The target is the transcriptional regulatory protein PrrA from Limnohabitans sp. 103DPR2.

Target sequence: MGLQLISLPIKMSKPFRISILTNDLARTDLELSHLREQGYIVETYQAVGNLQLAQPLPDLFIIDTTSLDQFNLVTQIRHLSPHVGVLVTIPLTNQEGRVQAFLAGADNYLVRPYEVEELLAIVGSLKRRLGWVN

Starting minibinder sequence: GEAALRRLVRRARRDFNRLMGEDPTVDDLRDLALDLRDEFDELEAENAGNPELRKKIRKAKKRRIELHLKGISEVKARAKARRQ

Modelled complex:
């Protein structure tokens, strides 16, 4: 008797999990919808000072804050895992933000304001760099 | 030590210049910058007992990352010009 009679599932690929850390939950509503449309599992958290994460870790963090502590969050994430993806959004007014993001451990950045299509393209690129295979 | 830092910086410069001459993508430059960041971090960890050298390593890392970001801007400009 073979396994072909067992209606196992269809959940053969693991979903790609994204955690968005933000200081403005309303700002992320549209991005959340578009990311979910791509098939990602997306959870959004209010960013408050120190990073408090329940396990398991996501595959990618998106750091969407406007405060100086955003790079501190990147550093904290890197201490938790050298392998998790980290994307930081950076206000256009922070001219050193790109360098700061990379030095803190981010894998890429988005300069605000950005188009949703740019977000989706960068997430896809990071998913490929992480070696994610469906 | 300091000799390892000088070797890393020389290689980093050569690799960046070669890549810029090979019509790179933004992703190519980002990946090179990330790999280089890891190499600087590793060198810094290897020199835990030498705070002055660690400071030099961090400064060199920052300078190299700045140059890669300028390279990315240049690659984007080349791509835009080709669409014209």
């Amino acid at each position: 008797m073979g396994l072909q009679l067992i209606s196992l599932p269809i959940k053969m690929s693991k979903p790609f999990r994204i955690s968005i850390l933000t200081n403005d939950l309303a700002r992320t509503d549209l991005e959340l919808s578009h990311l979910r449309e791509q098939g990602y599992i997306v959870e959004t958290y209010q960013a408050v000072g120190n990073l408090q994460l329940a396990q398991p870790l996501p595959d990618l963090f998106i750091i969407d804050t406007t405060s100086l502590d955003q790079f501190n969050l990147v550093t904290q994430i890197r201490h938790l895992s050298p392998h998790v993806g980290v994307l930081v959004t950076i206000p256009l007014t922070n001219q050193e933000g790109r360098v700061q993001a990379f030095l803190a451990g981010a894998d890429n950045y988005l300069v605000r304001p950005y188009e949703v299509e740019e977000l989706l393209a960068i997430v896809g690129s990071l998913k490929r760099r992480l070696g994610w295979v469906n | 030590g300091e000799a390892a830092l000088r070797r890393l910086v020389r290689r980093a410069r050569r690799d960046f210049n070669r890549l810029m001459g090979e019509d790179p993508t933004v992703d190519d430059l980002r990946d090179l910058a990330l790999d280089l960041r890891d190499e600087f971090d590793e060198l810094e960890a290897e020199n835990a007992g030498n705070p002055e050298l660690r400071k030099k390593i961090r400064k060199a890392k920052k300078r190299r990352i700045e140059l890669h970001l300028k390279g990315i801007s240049e690659v984007k400009a080349r791509a835009k010009a080709r669409r014209q």

Every structure here, and every gain, loss or tie in affinity, is computed rather than measured.

We begin by changing the binder's R to Y at position 37, and predicted affinity falls sharply. In the starting design, our baseline, R37 reaches from helix 2 to hydrogen-bond with the target backbone at F102 and A106, and rests against G105. With tyrosine, no reliable bound structure emerges. Its single hydroxyl is probably a poor replacement for arginine's fan of hydrogen-bond donors.

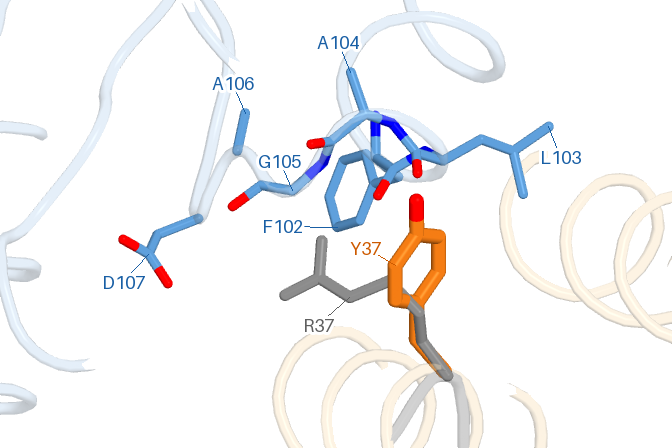
R to Y at position 37 is overlaid on the baseline pose near target F102, G105 and A106, with the old side chain gray, the new one orange and target residues blue. The close-ups each come from a single predicted structure, whose polar contacts are dashed; a bond that most other predictions lack is treated as absent in the text.

Now take R to K at position 37. This design comes out far behind in the prediction, with no dependable placement on the target. Lysine keeps the positive charge, so the backbone hydrogen bonds seem to need arginine's particular reach and shape.

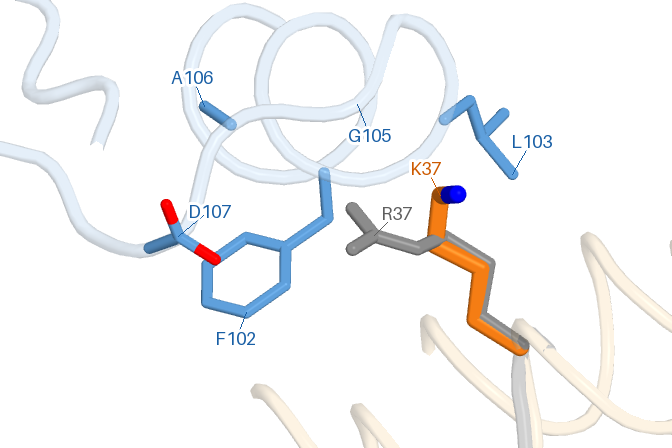
R to K at position 37 is overlaid on the baseline pose beside target F102 and A106.

Next we combine L to Y at position 34, R to E at position 37 and E to D at position 66. Together they are expected to reduce affinity greatly. In the baseline, L34 on helix 2 lies against target F102, D107 and R129, while E66 on helix 3 sits near the like-charged target E96. The new binding geometry is uncertain. Losing R37 could be enough, but we cannot separate the substitutions.

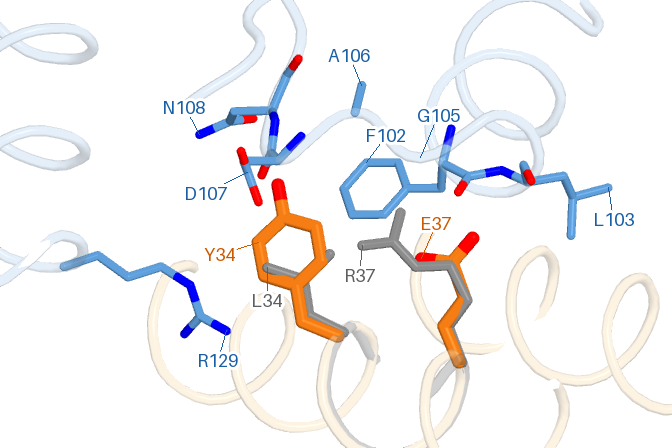
R to E at position 37 and L to Y at position 34 are overlaid on the baseline pose near target F102, D107 and R129.

With D to E at position 31, L to W at position 34 and I to M at position 65, predicted affinity drops steeply. The baseline's D31 forms a salt bridge with target R129, and its I65 touches target V99. No convincing complex is found for the variant. Tryptophan may crowd the leucine's site, though either companion could also contribute.

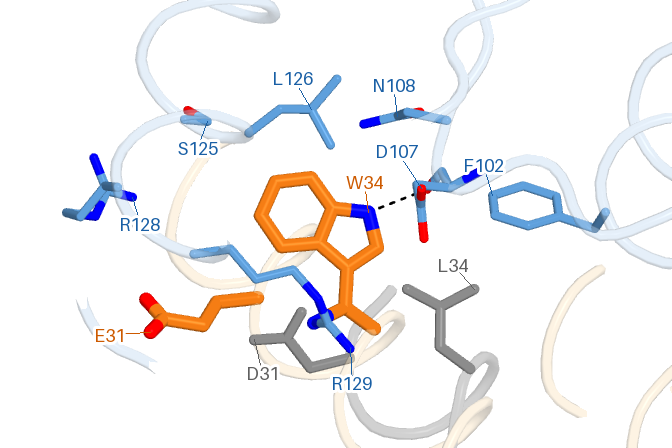
L to W at position 34 and D to E at position 31 appear with target F102, D107 and R129.

What about L to A at position 34 alone? The prediction puts it far behind. Alanine's methyl group presumably cannot cover the surface that leucine meets on target F102, D107 and R129, and the binder no longer has a clear pose.

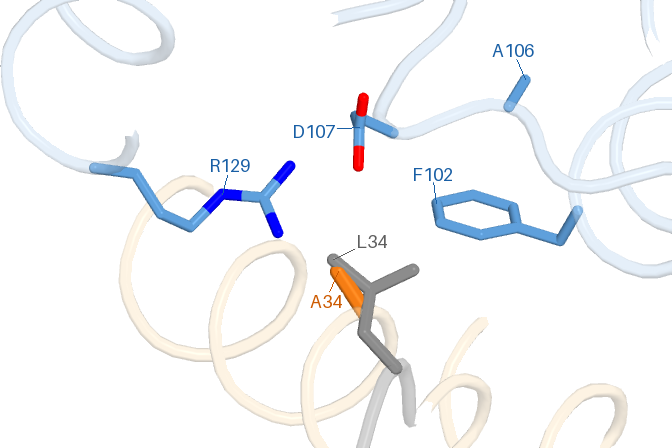
L to A at position 34 is shown with target F102, D107 and R129.

On helix 3, K to M at position 61 is expected to reduce affinity severely. The binder's K61 leans on target L103, whereas the methionine design cannot be placed with confidence. Methionine ought to suit a leucine neighbour, so that contact alone does not explain the loss.

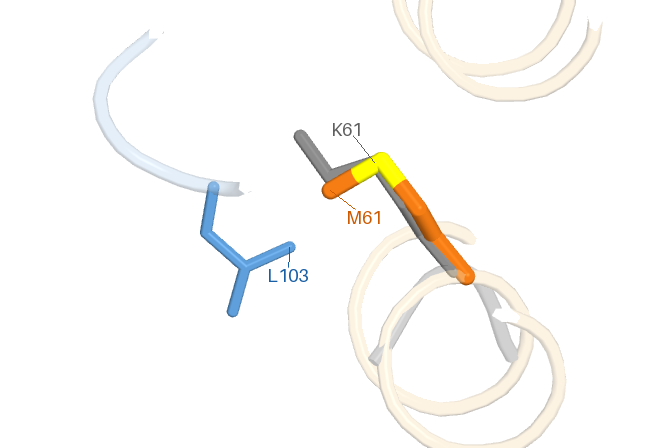
K to M at position 61 is overlaid on the baseline pose beside target L103.

Back on helix 2, we change R to M at position 30, and predicted affinity rises. The arginine packs against target F102 and N108 and hydrogen-bonds to S125, but sits near the target's positive R129. Methionine keeps the packing and sheds both the hydrogen bond and the charge. Relief from repulsion may outweigh the lost bond in this setting. This design becomes the baseline.

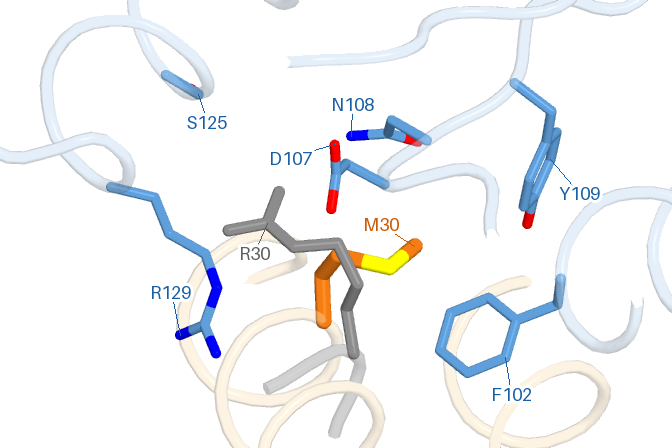
R to M at position 30 is shown among target F102, N108, S125 and R129.

The next design carries A to Y at position 12, L to N at position 34 and A to Q at position 60. It trails far behind in the prediction. N34 still touches target F102 and R129 and hydrogen-bonds to the D107 backbone, while binder D27 gains a salt bridge with target R128. Positions 12 and 60 make no lasting target contact before or after. These contacts leave the drop unexplained.

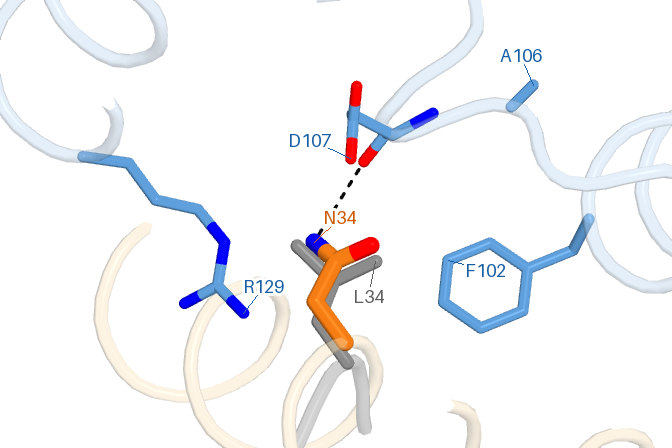
L to N at position 34 appears beside target F102, D107 and R129.

When we change K to A at position 61, predicted affinity falls a long way. The contact with target L103 disappears. Elsewhere, binder D31 loses its salt bridge to target R129, binder K62 picks up target V99, and binder E66 is no longer near target E96. Such scattered changes suggest that the lysine helps set how the whole binder sits.

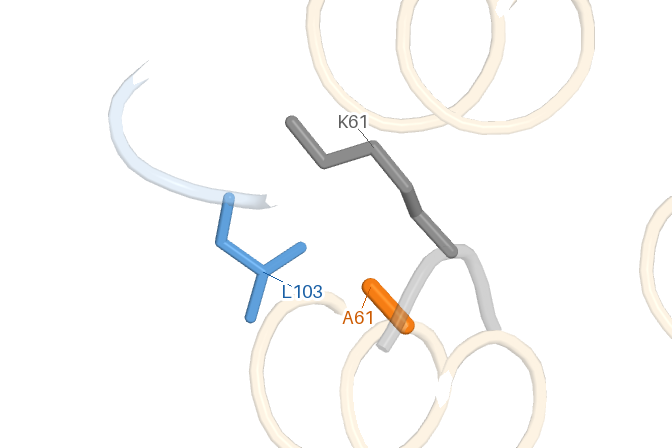
K to A at position 61 is shown next to target L103.

Now consider K to R at position 61, K to F at position 62 and I to L at position 72. A large loss of affinity is predicted. Both baseline lysines rest on target L103, and I72 only grazes target Y109. The variant has no trustworthy pose. Disturbing the packing around L103 is a plausible cause, though no substitution is isolated.

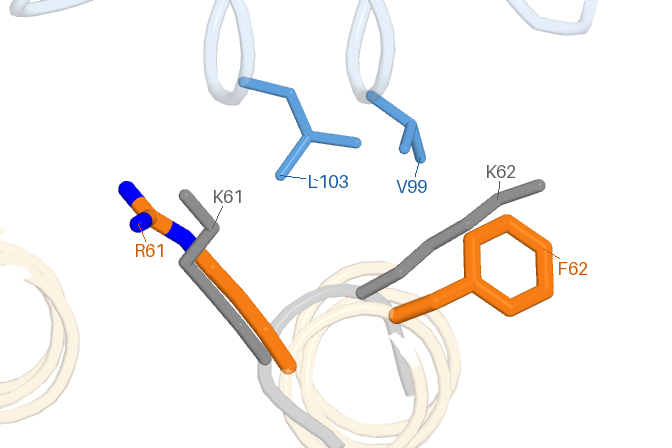
K to F at position 62 and K to R at position 61 are overlaid on the baseline pose near target V99 and L103.

We then combine A to L at position 33, L to N at position 34 and E to D at position 44, and the design comes out ahead in the prediction. Position 33 keeps its contact with target F102, now with a larger hydrophobic side chain. N34 gives up F102, stays against target D107 and R129, and hydrogen-bonds to the D107 backbone. Position 44 stays off the interface. On helix 3, K62 gains packing with target V99, and I65 with V99 and L103. Since N34 also appeared in a design that fell far behind, we cannot simply credit it. All three substitutions enter the baseline.

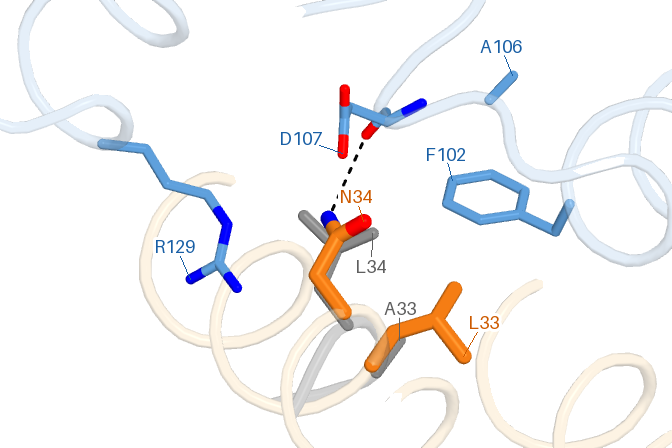
L to N at position 34 and A to L at position 33 appear with target F102, D107 and R129.

Pairing D to E at position 35 with I to Q at position 65 sends predicted affinity sharply down. In the baseline, D35 forms a salt bridge with target R129, and I65 nestles among target V99, F102 and L103. The new complex is too uncertain to read. Polar glutamine probably suits that hydrophobic patch poorly, although the longer acid may matter too.

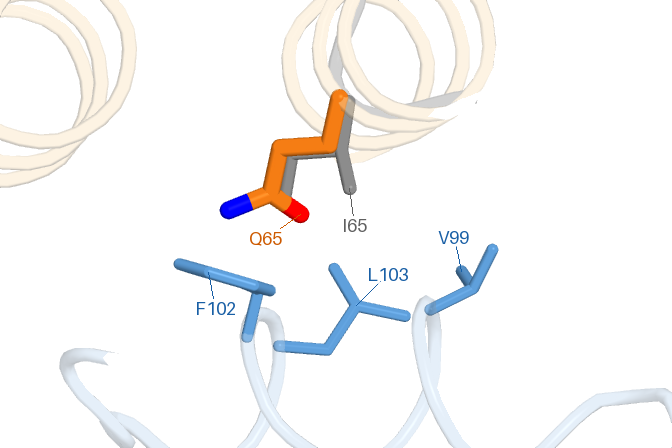
I to Q at position 65 is overlaid on the baseline pose against target V99, F102 and L103.

Next come N to L at position 34 and S to D at position 73, which together are expected to enhance affinity. The restored leucine trades the backbone hydrogen bond for renewed packing on target F102. On helix 3, where serine had no steady partner, D73 forms a salt bridge with target R98. Either change could account for the gain, and both join the baseline.

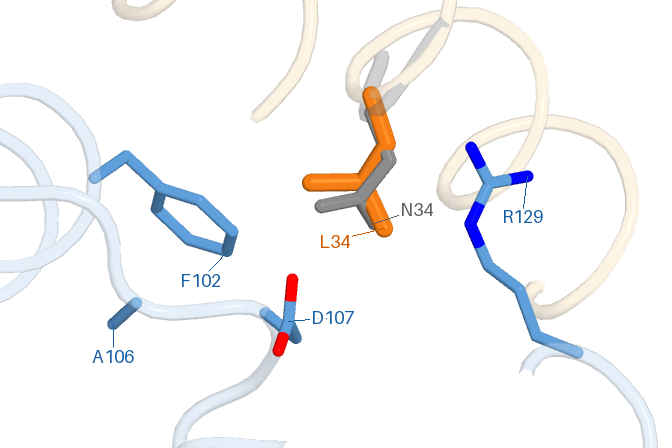
N to L at position 34 is shown with target F102, D107 and R129.

Changing L to V at position 34 leaves predicted affinity about level. Valine keeps the contacts with target D107 and R129 but lets go of F102. A smaller branched side chain seems sufficient here, perhaps because binder L33 also covers F102. The baseline keeps leucine.

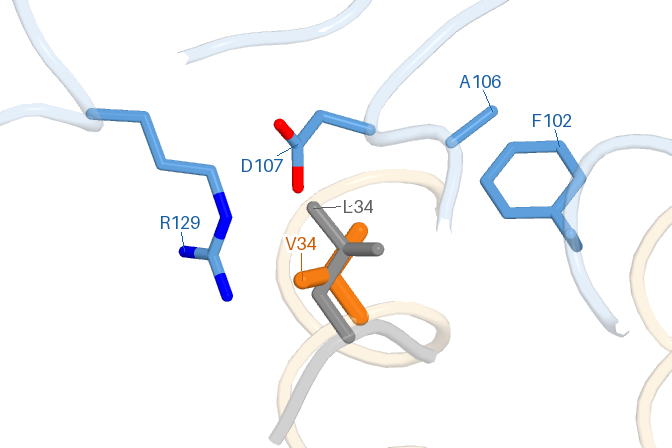
L to V at position 34 appears beside target F102, D107 and R129.

With E to A at position 66 and D to N at position 73, the design comes out behind in the prediction. E66 packs against target V99, which alanine hardly reaches. Neutral N73 loses the salt bridge with target R98 and only brushes Y109. Either weakened contact could be responsible.

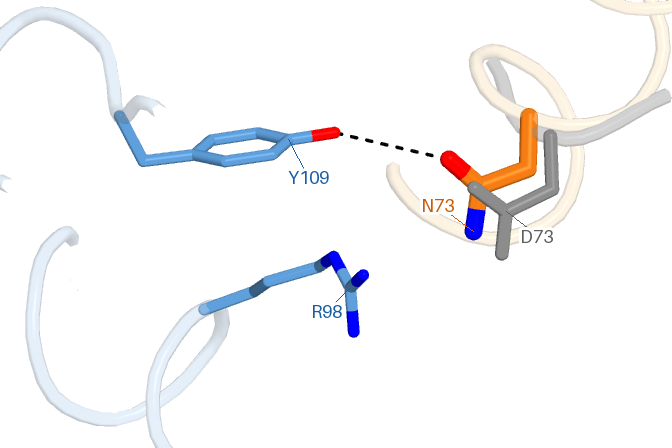
D to N at position 73 is shown with target R98 and Y109.

Now we take D to E at position 31 with R to L at position 37. Predicted affinity falls heavily. The baseline's D31 pairs with target R128 and R129, and its R37 now has a salt bridge to target D107 alongside the backbone bonds. Leucine can make none of those polar interactions, which may be why no credible pose emerges, though E31 could share the blame.

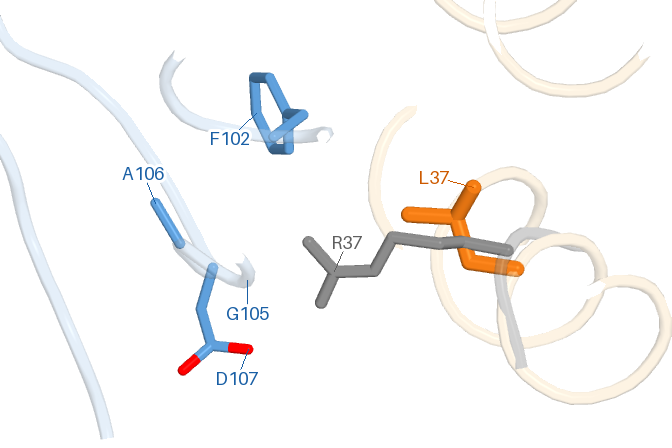
R to L at position 37 is overlaid on the baseline pose near target F102, A106 and D107.

A design with R to E at position 37 and E to L at position 66 lands far behind in the prediction. L66 keeps the contact with target V99. E37 merely touches target F102, without arginine's hydrogen bonds or salt bridge. Glutamate cannot donate to backbone carbonyls and shares the charge of target D107, making it the likelier cause.

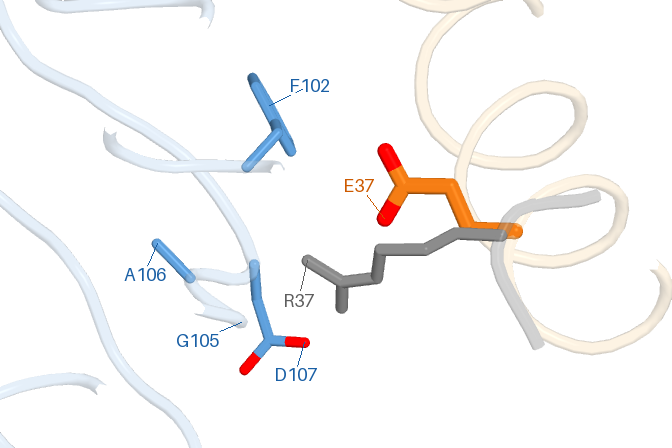
R to E at position 37 appears with target F102, G105, A106 and D107.

Consider M to R at position 30, L to Q at position 32 and D to A at position 73. Predicted affinity is essentially unchanged, and the baseline stays. R30 swaps methionine's packing for a hydrogen bond to target S125, this time without a close approach to R129. Position 32 remains out of contact. The salt bridges from binder positions 73 and 31 to target R98 and R128, respectively, vanish, as does E66's packing on target V99. The contacts do not explain this tie, which warns us against treating M30 or D73 as essential.

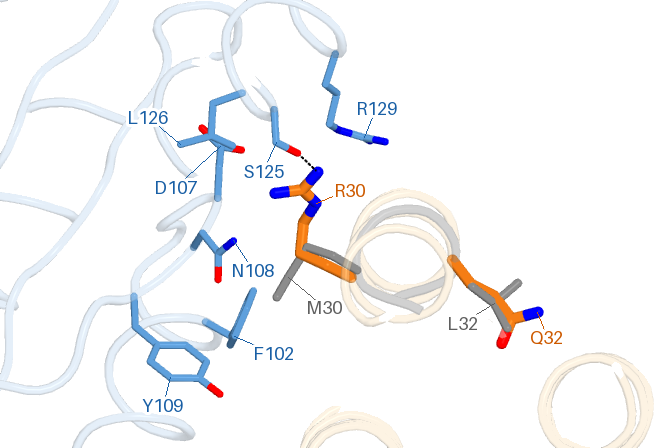
M to R at position 30 and L to Q at position 32 are shown with target F102, N108, S125 and R129.

The best design overall therefore carries R to M at position 30, A to L at position 33, E to D at position 44 and S to D at position 73. It comes out far ahead of the start in the prediction, with a confidently modelled interface.

Final sequence: GEAALRRLVRRARRDFNRLMGEDPTVDDLMDLLLDLRDEFDELDAENAGNPELRKKIRKAKKRRIELHLKGIDEVKARAKARRQ

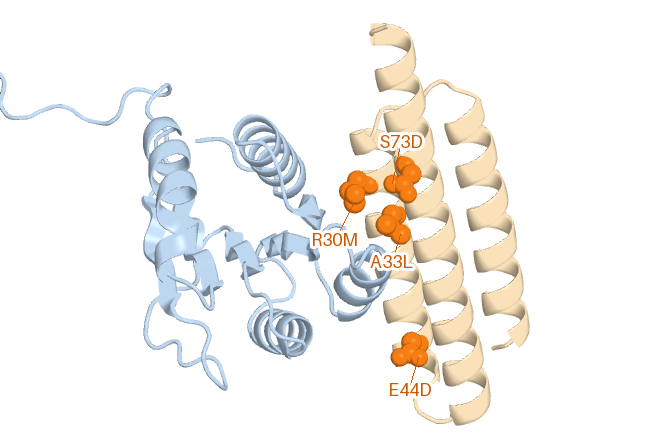
The whole final complex shows the target in pale blue and the binder in pale orange, with side chains that differ from the start as orange spheres.

So what does PrrA want from a binder? The predictions favor, most consistently, arginine at position 37, bonding to the target backbone at F102 and A106 and pairing with D107. They favor hydrophobic cover for target F102 from binder M30, L33 and L34, with valine tolerated at 34. On helix 3, the favored design keeps lysine at 61 against target L103, while K62, I65, E66 and L69 cover the patch around target V99. Around this core, binder acids meet target arginines: D27, D31 and D35 face R128 and R129, and D73 faces R98, although their individual contributions are untested.

The predictions argue against replacing R37, even with lysine, putting methionine or alanine at 61, or shrinking 34 to alanine. More tentatively, because those substitutions came in combinations, they also discourage bulky aromatics at 34 or 62 and a polar side chain at 65.